Client: My target is a heavy-metal-associated domain-containing protein from Actinomycetes, with this sequence: MCASCETGSAQTASAASESRQFSVAGMSCQPCATKVDTAVRAVAGVTDVRVDLSAGRITVAGNADENQIRAAVTDAGYRITTP

The starting design is a 94-residue minibinder: SPYLKRRLKRAFRRLLRRRGKRVSEEIINEFIDKLANALRTIRRNYKRRSRAARRRIHYVIHAAADNLGREMKRVMTHEFKEELTDDFLRILYN

Co-folded model of the target and the binder:
């Protein structure tokens, strides 16, 4: 019926259910984060990248091969730690 | 290649000069560092010079410039981006 009053929580919605999250070791500054972002966008099949610098995680949309994502992050000087 | 960053920087600086644009050396270095890493991935994923490789190069140039903010966005007009993409494509597959 009327679900009226969940104030202040609907302003951002990421489609995280259609994407994969990876923890990235060594990504502790904004220039580091943007380097990883650009590197991962270079992988065939990547359609979007989100970086959560405070959590040290990236979210990758698209059907890119995970090994290619890992290689791109490694080439940028960082390491994916997600098992 | 060990000379990729140097070649990319040289091409970028030359284009900036031809277009009468200025960007701080710090921003140039950060942009090219990102692009060198990204272009190595593109070379691995796209084995030959192709329209698909060009599109991916263009996409990463756009993303990298956007991440560097207003100074780089101001420089990165459509025509500048197209020419830079072609220059980087030539460097990457030559």
């Amino acid at each position: 019926m009327c679900a009226s009053c969940e104030t202040g929580s609907a302003q951002t919605a990421s489609a995280a259910s259609e994407s994969r999250q990876f923890s990235v070791a060594g990504m502790s500054c904004q220039p580091c984060a943007t380097k990883v972002d650009t590197a991962v966008r270079a992988v065939a099949g990547v359609t979007d990248v989100r970086v959560d610098l405070s959590a040290g995680r990236i979210t990758v949309a698209g059907n890119a091969d995970e090994n290619q994502i890992r290689a791109a992050v490694t080439d940028a000087g960082y390491r994916i730690t997600t098992p | 290649s060990p000379y990729l960053k140097r070649r990319l920087k040289r091409a970028f600086r030359r284009l900036l000069r031809r277009r009468g644009k200025r960007v701080s050396e710090e921003i140039i270095n950060e942009f090219i560092d990102k692009l060198a890493n990204a272009l190595r991935t593109i070379r691995r994923n796209y084995k030959r010079r192709s329209r698909a490789a060009r599109r991916r190069i263009h996409y990463v140039i756009h993303a990298a410039a956007d991440n560097l903010g207003r100074e780089m966005k101001r420089v990165m007009t459509h025509e500048f981006k197209e020419e830079l993409t072609d220059d980087f494509l030539r460097i990457l597959y030559n």

Where do they meet?

Consultant: Every structure and outcome here is computed, not measured. The binder's second and third helices lie across the target helix spanning Pro31 to Ala42. They also reach the following loop around target Ala44, a strand at Thr47, and another helix carrying Asp75.

Client: For the first round, is p.Leu35Asn/p.Asn37Trp enhancing, neutral or detrimental for affinity?

Consultant: Strongly detrimental, by prediction. Binder Leu35 has no steady target contact, while Asn37, also on the second helix, grazes target Lys35, Asp75 and Ala76. The variant has no reliable placement. Losing leucine might destabilize the binder, or tryptophan might crowd the interface.

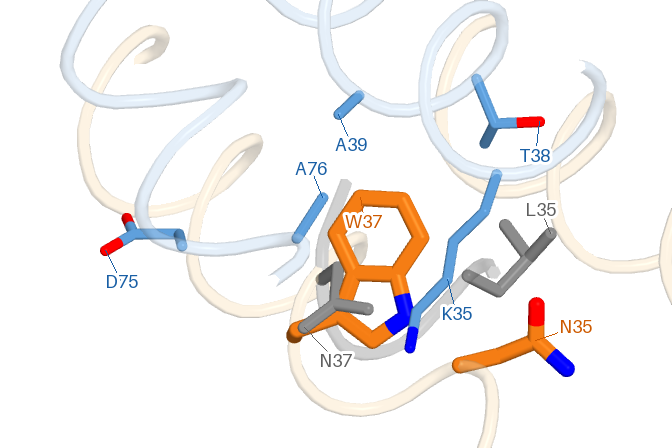
The p.Leu35Asn/p.Asn37Trp edits near target Lys35, Asp75 and Ala76, with old side chains gray, new ones orange and target residues blue. In every panel, a dashed line is a polar contact in that particular model; the discussion ignores those that don't recur across predictions.

Client: Tell me plainly whether p.Asn45Phe helps or harms.

Consultant: It harms predicted binding badly. Binder Asn45, at the end of the second helix, rests against target Ala44 and hydrogen-bonds to its backbone. Phenylalanine's side chain cannot make that bond, which may explain why no convincing complex emerges.

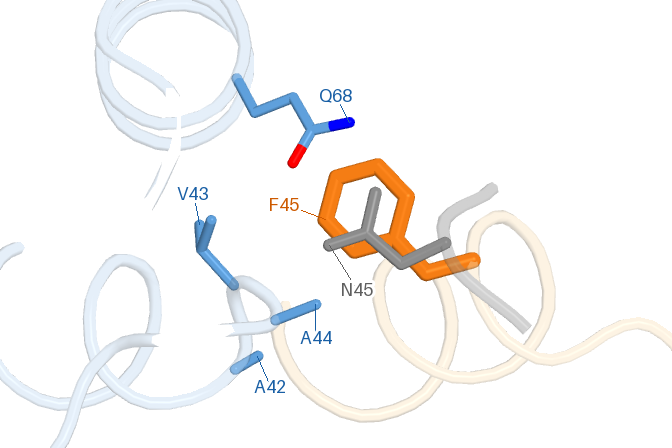
The p.Asn45Phe edit beside target Val43, Ala44 and Gln68.

Client: Is p.Glu30Leu/p.Ala38Met a better binder than the best design so far?

Consultant: No, it is predicted to be far poorer. On the binder's second helix, Glu30 brushes target Pro31 and Thr34, and Ala38 sits against target Thr38. The variant's placement is uncertain. Methionine may not fit alanine's space, but neither edit can be blamed alone.

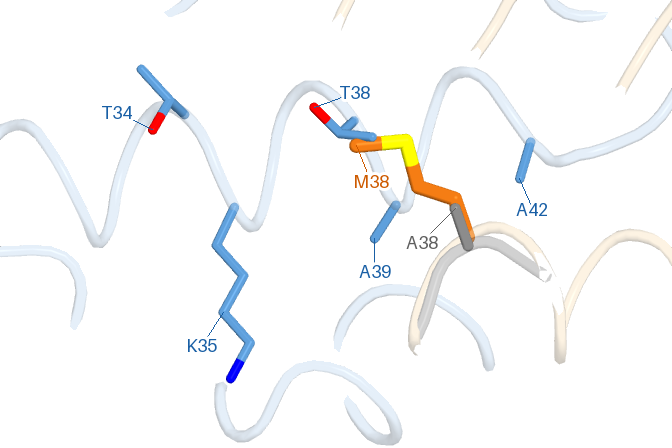
The p.Ala38Met edit, overlaid on the earlier pose, near target Thr34, Thr38 and Ala42.

Client: How would you classify p.Ile42Glu/p.Asn67Thr?

Consultant: As very detrimental to computed affinity. Binder Ile42 meets target Ala42, while binder Asn67, on the third helix, touches target Thr34 and hydrogen-bonds to Asp37. No dependable pose remains. Glutamate puts charge at a nonpolar contact, and threonine may be too short for the bond.

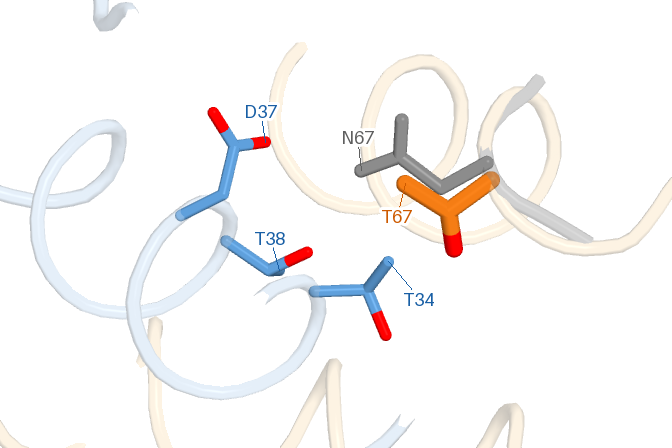
The p.Asn67Thr edit, overlaid on the earlier pose, with target Thr34, Asp37 and Thr38.

Client: Does p.Asn45His help or harm?

Consultant: It is predicted to harm greatly, leaving the binding arrangement unresolved. Histidine can form hydrogen bonds, yet fares like phenylalanine. I infer that the backbone of target Ala44 suits asparagine's compact amide better than a ring.

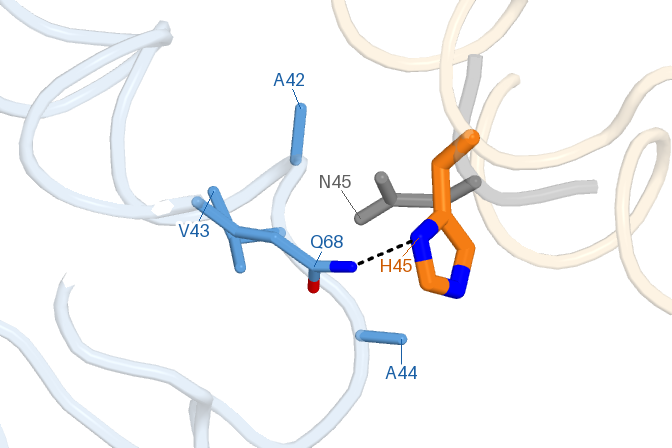
The p.Asn45His edit beside target Val43, Ala44 and Gln68.

Client: Does p.Glu30Arg make a better binder?

Consultant: No, a much poorer one in the predictions, with no trustworthy pose. The edit reverses a charge, but binder Glu30 only skims target Pro31 and Thr34, so the contacts do not explain the drop.

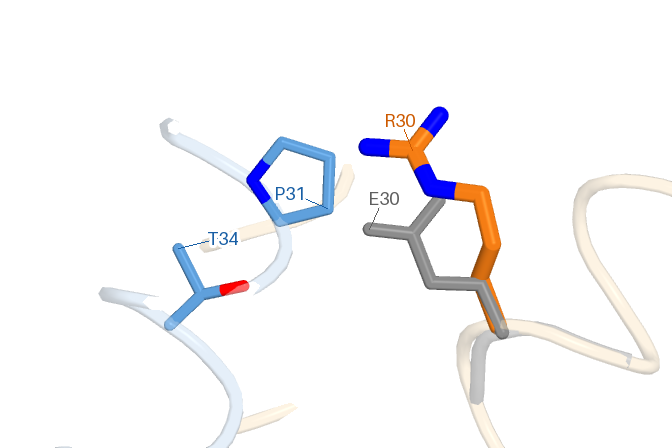
The p.Glu30Arg edit, overlaid on the earlier pose, near target Pro31 and Thr34.

Client: Is p.Tyr46Arg enhancing, neutral or detrimental?

Consultant: Severely detrimental, as modelled. Binder Tyr46, in the loop after the second helix, leans on target Ala44. With arginine the docking becomes uncertain, perhaps because a flexible, charged chain covers alanine less well than a ring does.

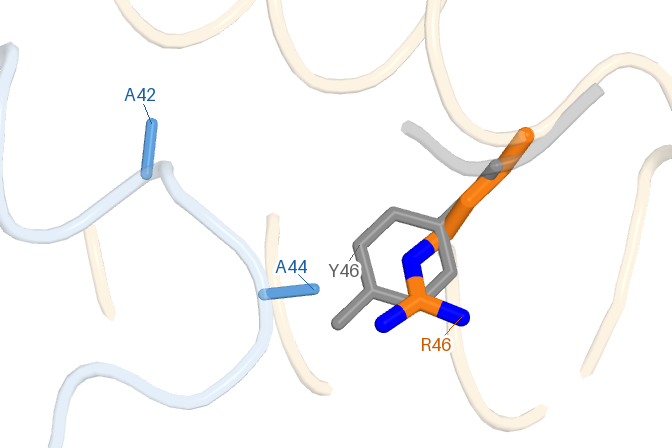
The p.Tyr46Arg edit, overlaid on the earlier pose, with target Ala42 and Ala44.

Client: Plainly, does p.Ala64Ser help or harm?

Consultant: It harms expected binding sharply. Binder Ala64, on the third helix, lies just within reach of target Thr38, and the variant cannot be placed reliably. So faint a contact explains little, though serine may suit the helix less well.

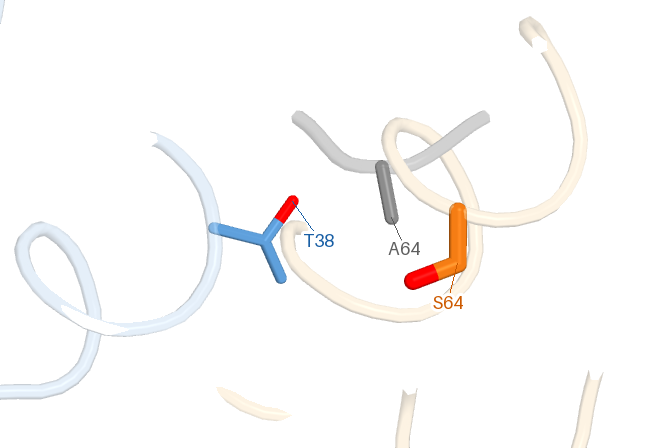
The p.Ala64Ser edit beside target Thr38.

Client: Does p.Ala63Pro beat the best design so far?

Consultant: No, its predicted binding is far poorer. Binder Ala63 only grazes target Arg41, but proline lacks the backbone hydrogen that a helix needs. A distorted third helix could explain the lack of a credible complex. The starting design still stands.

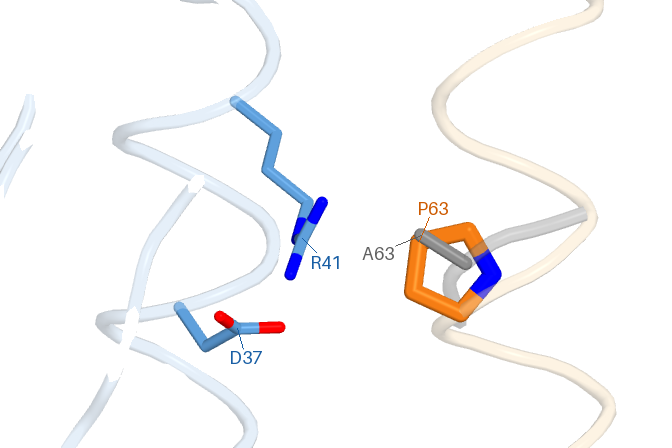
The p.Ala63Pro edit near target Asp37 and Arg41.

Client: Classify the effect of p.Asn37Val.

Consultant: Strongly enhancing, by prediction, and it is carried forward. Binder Asn37 merely brushes target Lys35, Asp75 and Ala76, whereas Val37 settles against Asp75 and Ala76. A compact nonpolar side chain probably fits the alanine methyl and the aspartate's carbon atoms better.

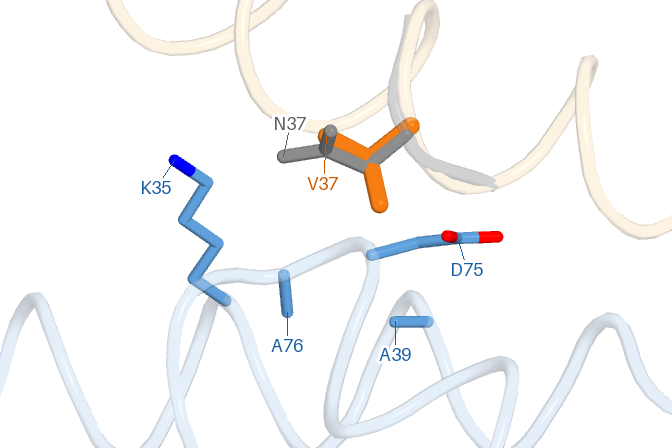
The p.Asn37Val edit among target Lys35, Ala39, Asp75 and Ala76.

Client: Does adding p.Lys34Ile help or harm?

Consultant: It helps predicted binding and is kept. Binder Lys34, on the second helix, lies against target Thr34, Lys35 and Thr38 and hydrogen-bonds to Thr34. Isoleucine loses the bond but keeps the packing, and may gain by removing a positive charge beside target Lys35. Elsewhere, binder Val37 now meets target Lys35, binder Val60 meets target Thr38, and binder Arg44 hydrogen-bonds to target Gln68.

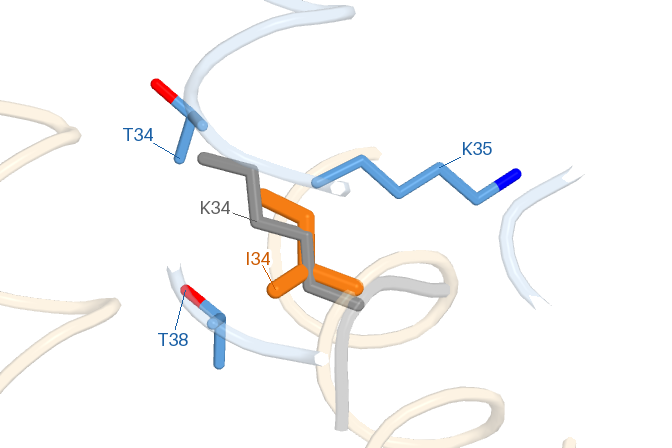
The p.Lys34Ile edit with target Thr34, Lys35 and Thr38.

Client: Is p.Arg40Ser better than the best design so far?

Consultant: No, they are predicted to be on par, so arginine stays. Binder Arg40, on the second helix, hardly reaches target Asp75, and serine makes no steady contact. Binder Val37 also loses its contact with target Lys35, at no evident cost.

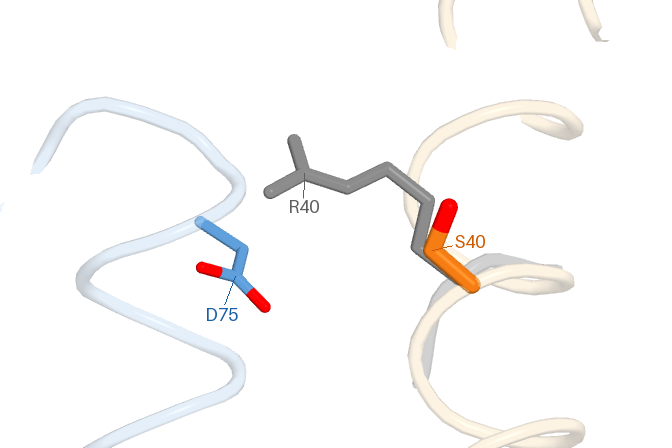
The p.Arg40Ser edit near target Asp75.

Client: Enhancing, neutral or detrimental: which is p.Arg44Thr?

Consultant: Neutral for computed affinity, and it is not kept. Binder Arg44, on the second helix, forms a salt bridge with target Asp75 and a hydrogen bond with Gln68. Threonine loses both. Such bonds may add little where water competes for them.

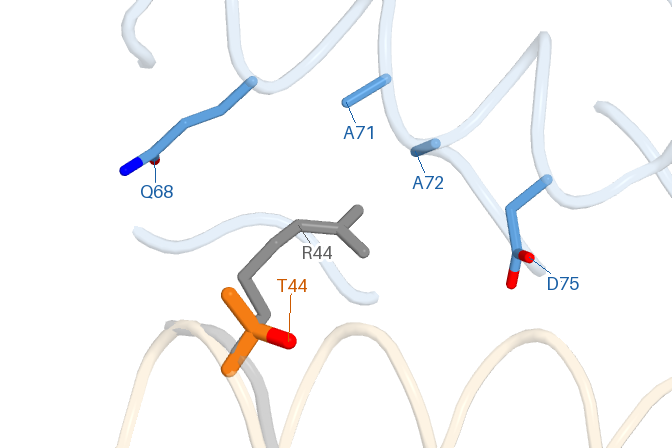
The p.Arg44Thr edit with target Gln68, Ala72 and Asp75.

Client: Tell me whether p.Thr41Val/p.Arg70Glu helps or harms.

Consultant: It helps modelled binding, and both edits are carried forward. Binder Thr41, on the second helix, touches target Ala42 and Val43. Valine also reaches target Ala72 and Asp75, so a methyl in place of a hydroxyl may suit the seam between the target's helices. Binder Val37 loses contact with target Lys35. Binder position 70, on the fourth helix, has no steady target contact either way, but the gain belongs to the pair.

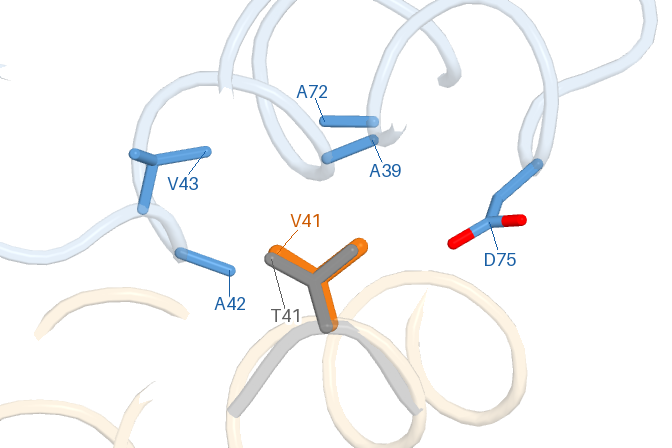
The p.Thr41Val edit among target Ala42, Val43, Ala72 and Asp75.

Client: Is the p.Arg40Met version a better binder?

Consultant: No, its expected binding is about the same, and it is set aside. Methionine gives up binder Arg40's glancing contact with target Asp75 and makes no lasting one of its own.

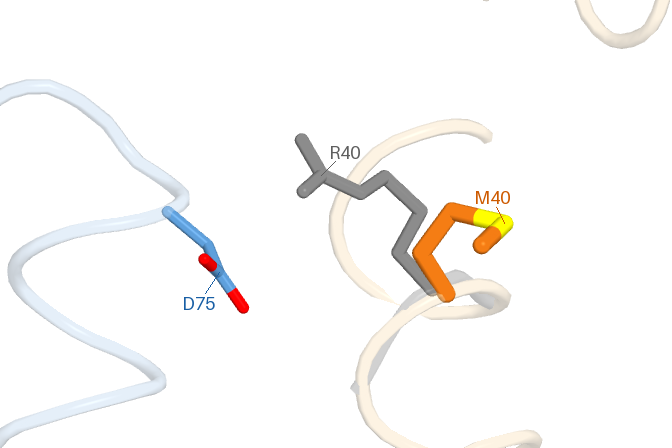
The p.Arg40Met edit near target Asp75.

Client: How do you classify p.Arg40Phe?

Consultant: Neutral in the predictions, so binder Arg40 remains. The ring does rest on target Asp75, while binder Ile34 loses contact with target Lys35. With serine, methionine and phenylalanine all matching arginine, this position appears to contribute little.

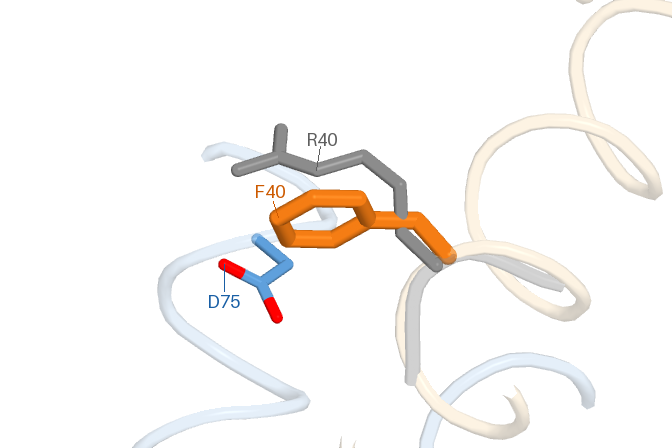
The p.Arg40Phe edit near target Asp75.

Client: Does p.Arg56Trp/p.Ala64Met help or harm?

Consultant: It harms predicted binding severely. Binder Arg56, on the third helix, hydrogen-bonds to the backbone of target Arg41 and Val46 and touches Ala42, while binder Ala64 skims target Thr38. The variant has no clear placement. Tryptophan probably cannot reproduce those bonds, and methionine may be too large, but their effects are not separated.

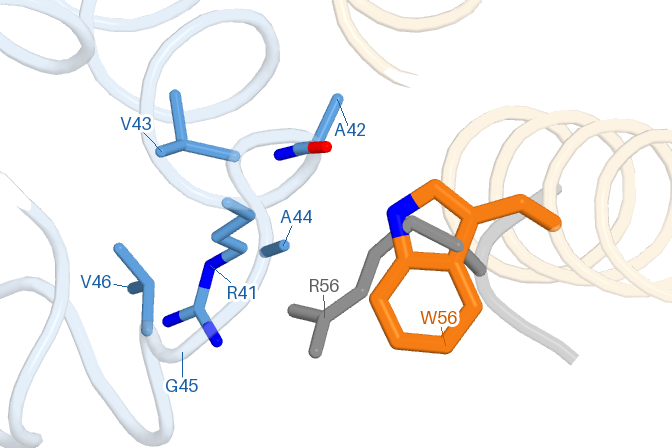
The p.Arg56Trp edit beside target Arg41 through Val46.

Client: Does p.Glu30Arg give a better binder when made on the best design so far?

Consultant: No, the two are computed to be on par, so glutamate stays. Either residue only brushes target Pro31. The same edit is very costly in the starting design, so the improved interface may be more tolerant.

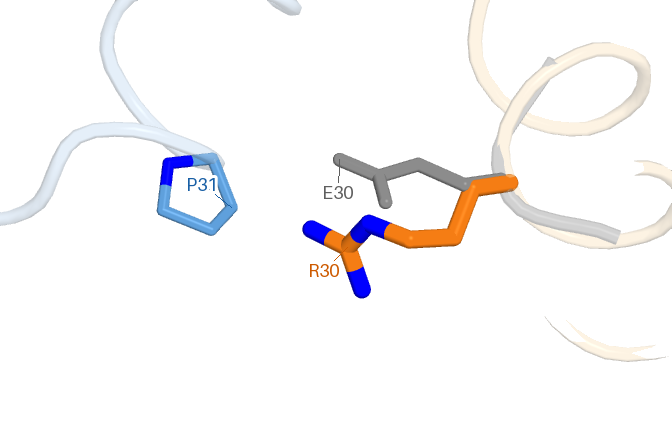
The p.Glu30Arg edit near target Pro31.

Client: Classify p.Val41Ala for me.

Consultant: Highly detrimental to predicted affinity, so valine stays. Binder Val41 contacts target Ala42, Val43, Ala72 and Asp75, whereas alanine only grazes target Ala39 and Ala42. It probably leaves a gap that valine fills.

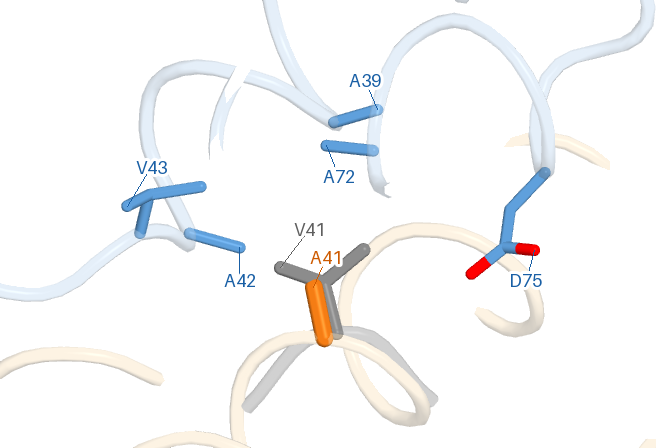
The p.Val41Ala edit among target Ala39, Ala42, Val43, Ala72 and Asp75.

Client: Which design is best overall?

Consultant: The one carrying p.Lys34Ile/p.Asn37Val/p.Thr41Val/p.Arg70Glu, which has a confidently modelled interface and is predicted to bind far better than the start: SPYLKRRLKRAFRRLLRRRGKRVSEEIINEFIDILAVALRVIRRNYKRRSRAARRRIHYVIHAAADNLGEEMKRVMTHEFKEELTDDFLRILYN

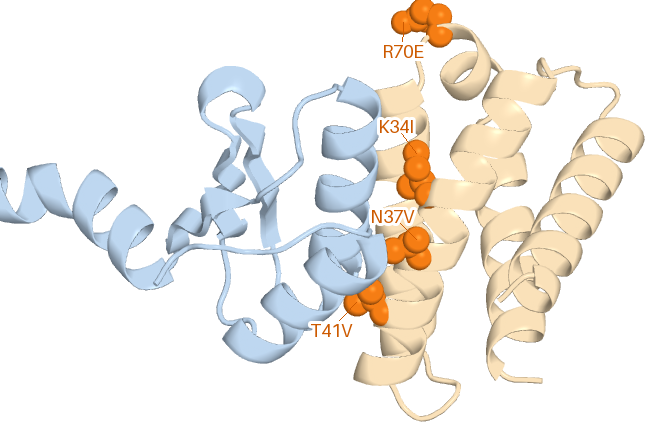
The final complex, with the target pale blue, the binder pale orange and side chains that differ from the start as orange spheres.

Client: What does this target want from a binder?

Consultant: The predictions favor branched, nonpolar side chains along the binder's second helix: Ile34 against target Thr34, Lys35 and Thr38, Val37 against target Asp75 and Ala76, and Val41 between the target's helices. Binder Ala38, Ile42, Tyr46 and Val60 extend that packing.

They also favor keeping binder Asn45's amide at the backbone of target Ala44. Binder Arg56 bonds to target backbone and Asn67 to target Asp37, though both are edited only in pairs. Binder Tyr59, never edited, bonds to target Arg41 and the Thr47 backbone. Binder positions 40 and 44 tolerate the replacements tried.

On the binder, the predictions argue against rings at 45, arginine at 46, shrinking 41 to alanine, proline at 63 and serine at 64. From paired edits, and so less certainly, they also discourage bulk at 37, 38 and 64 and a negative charge at 42.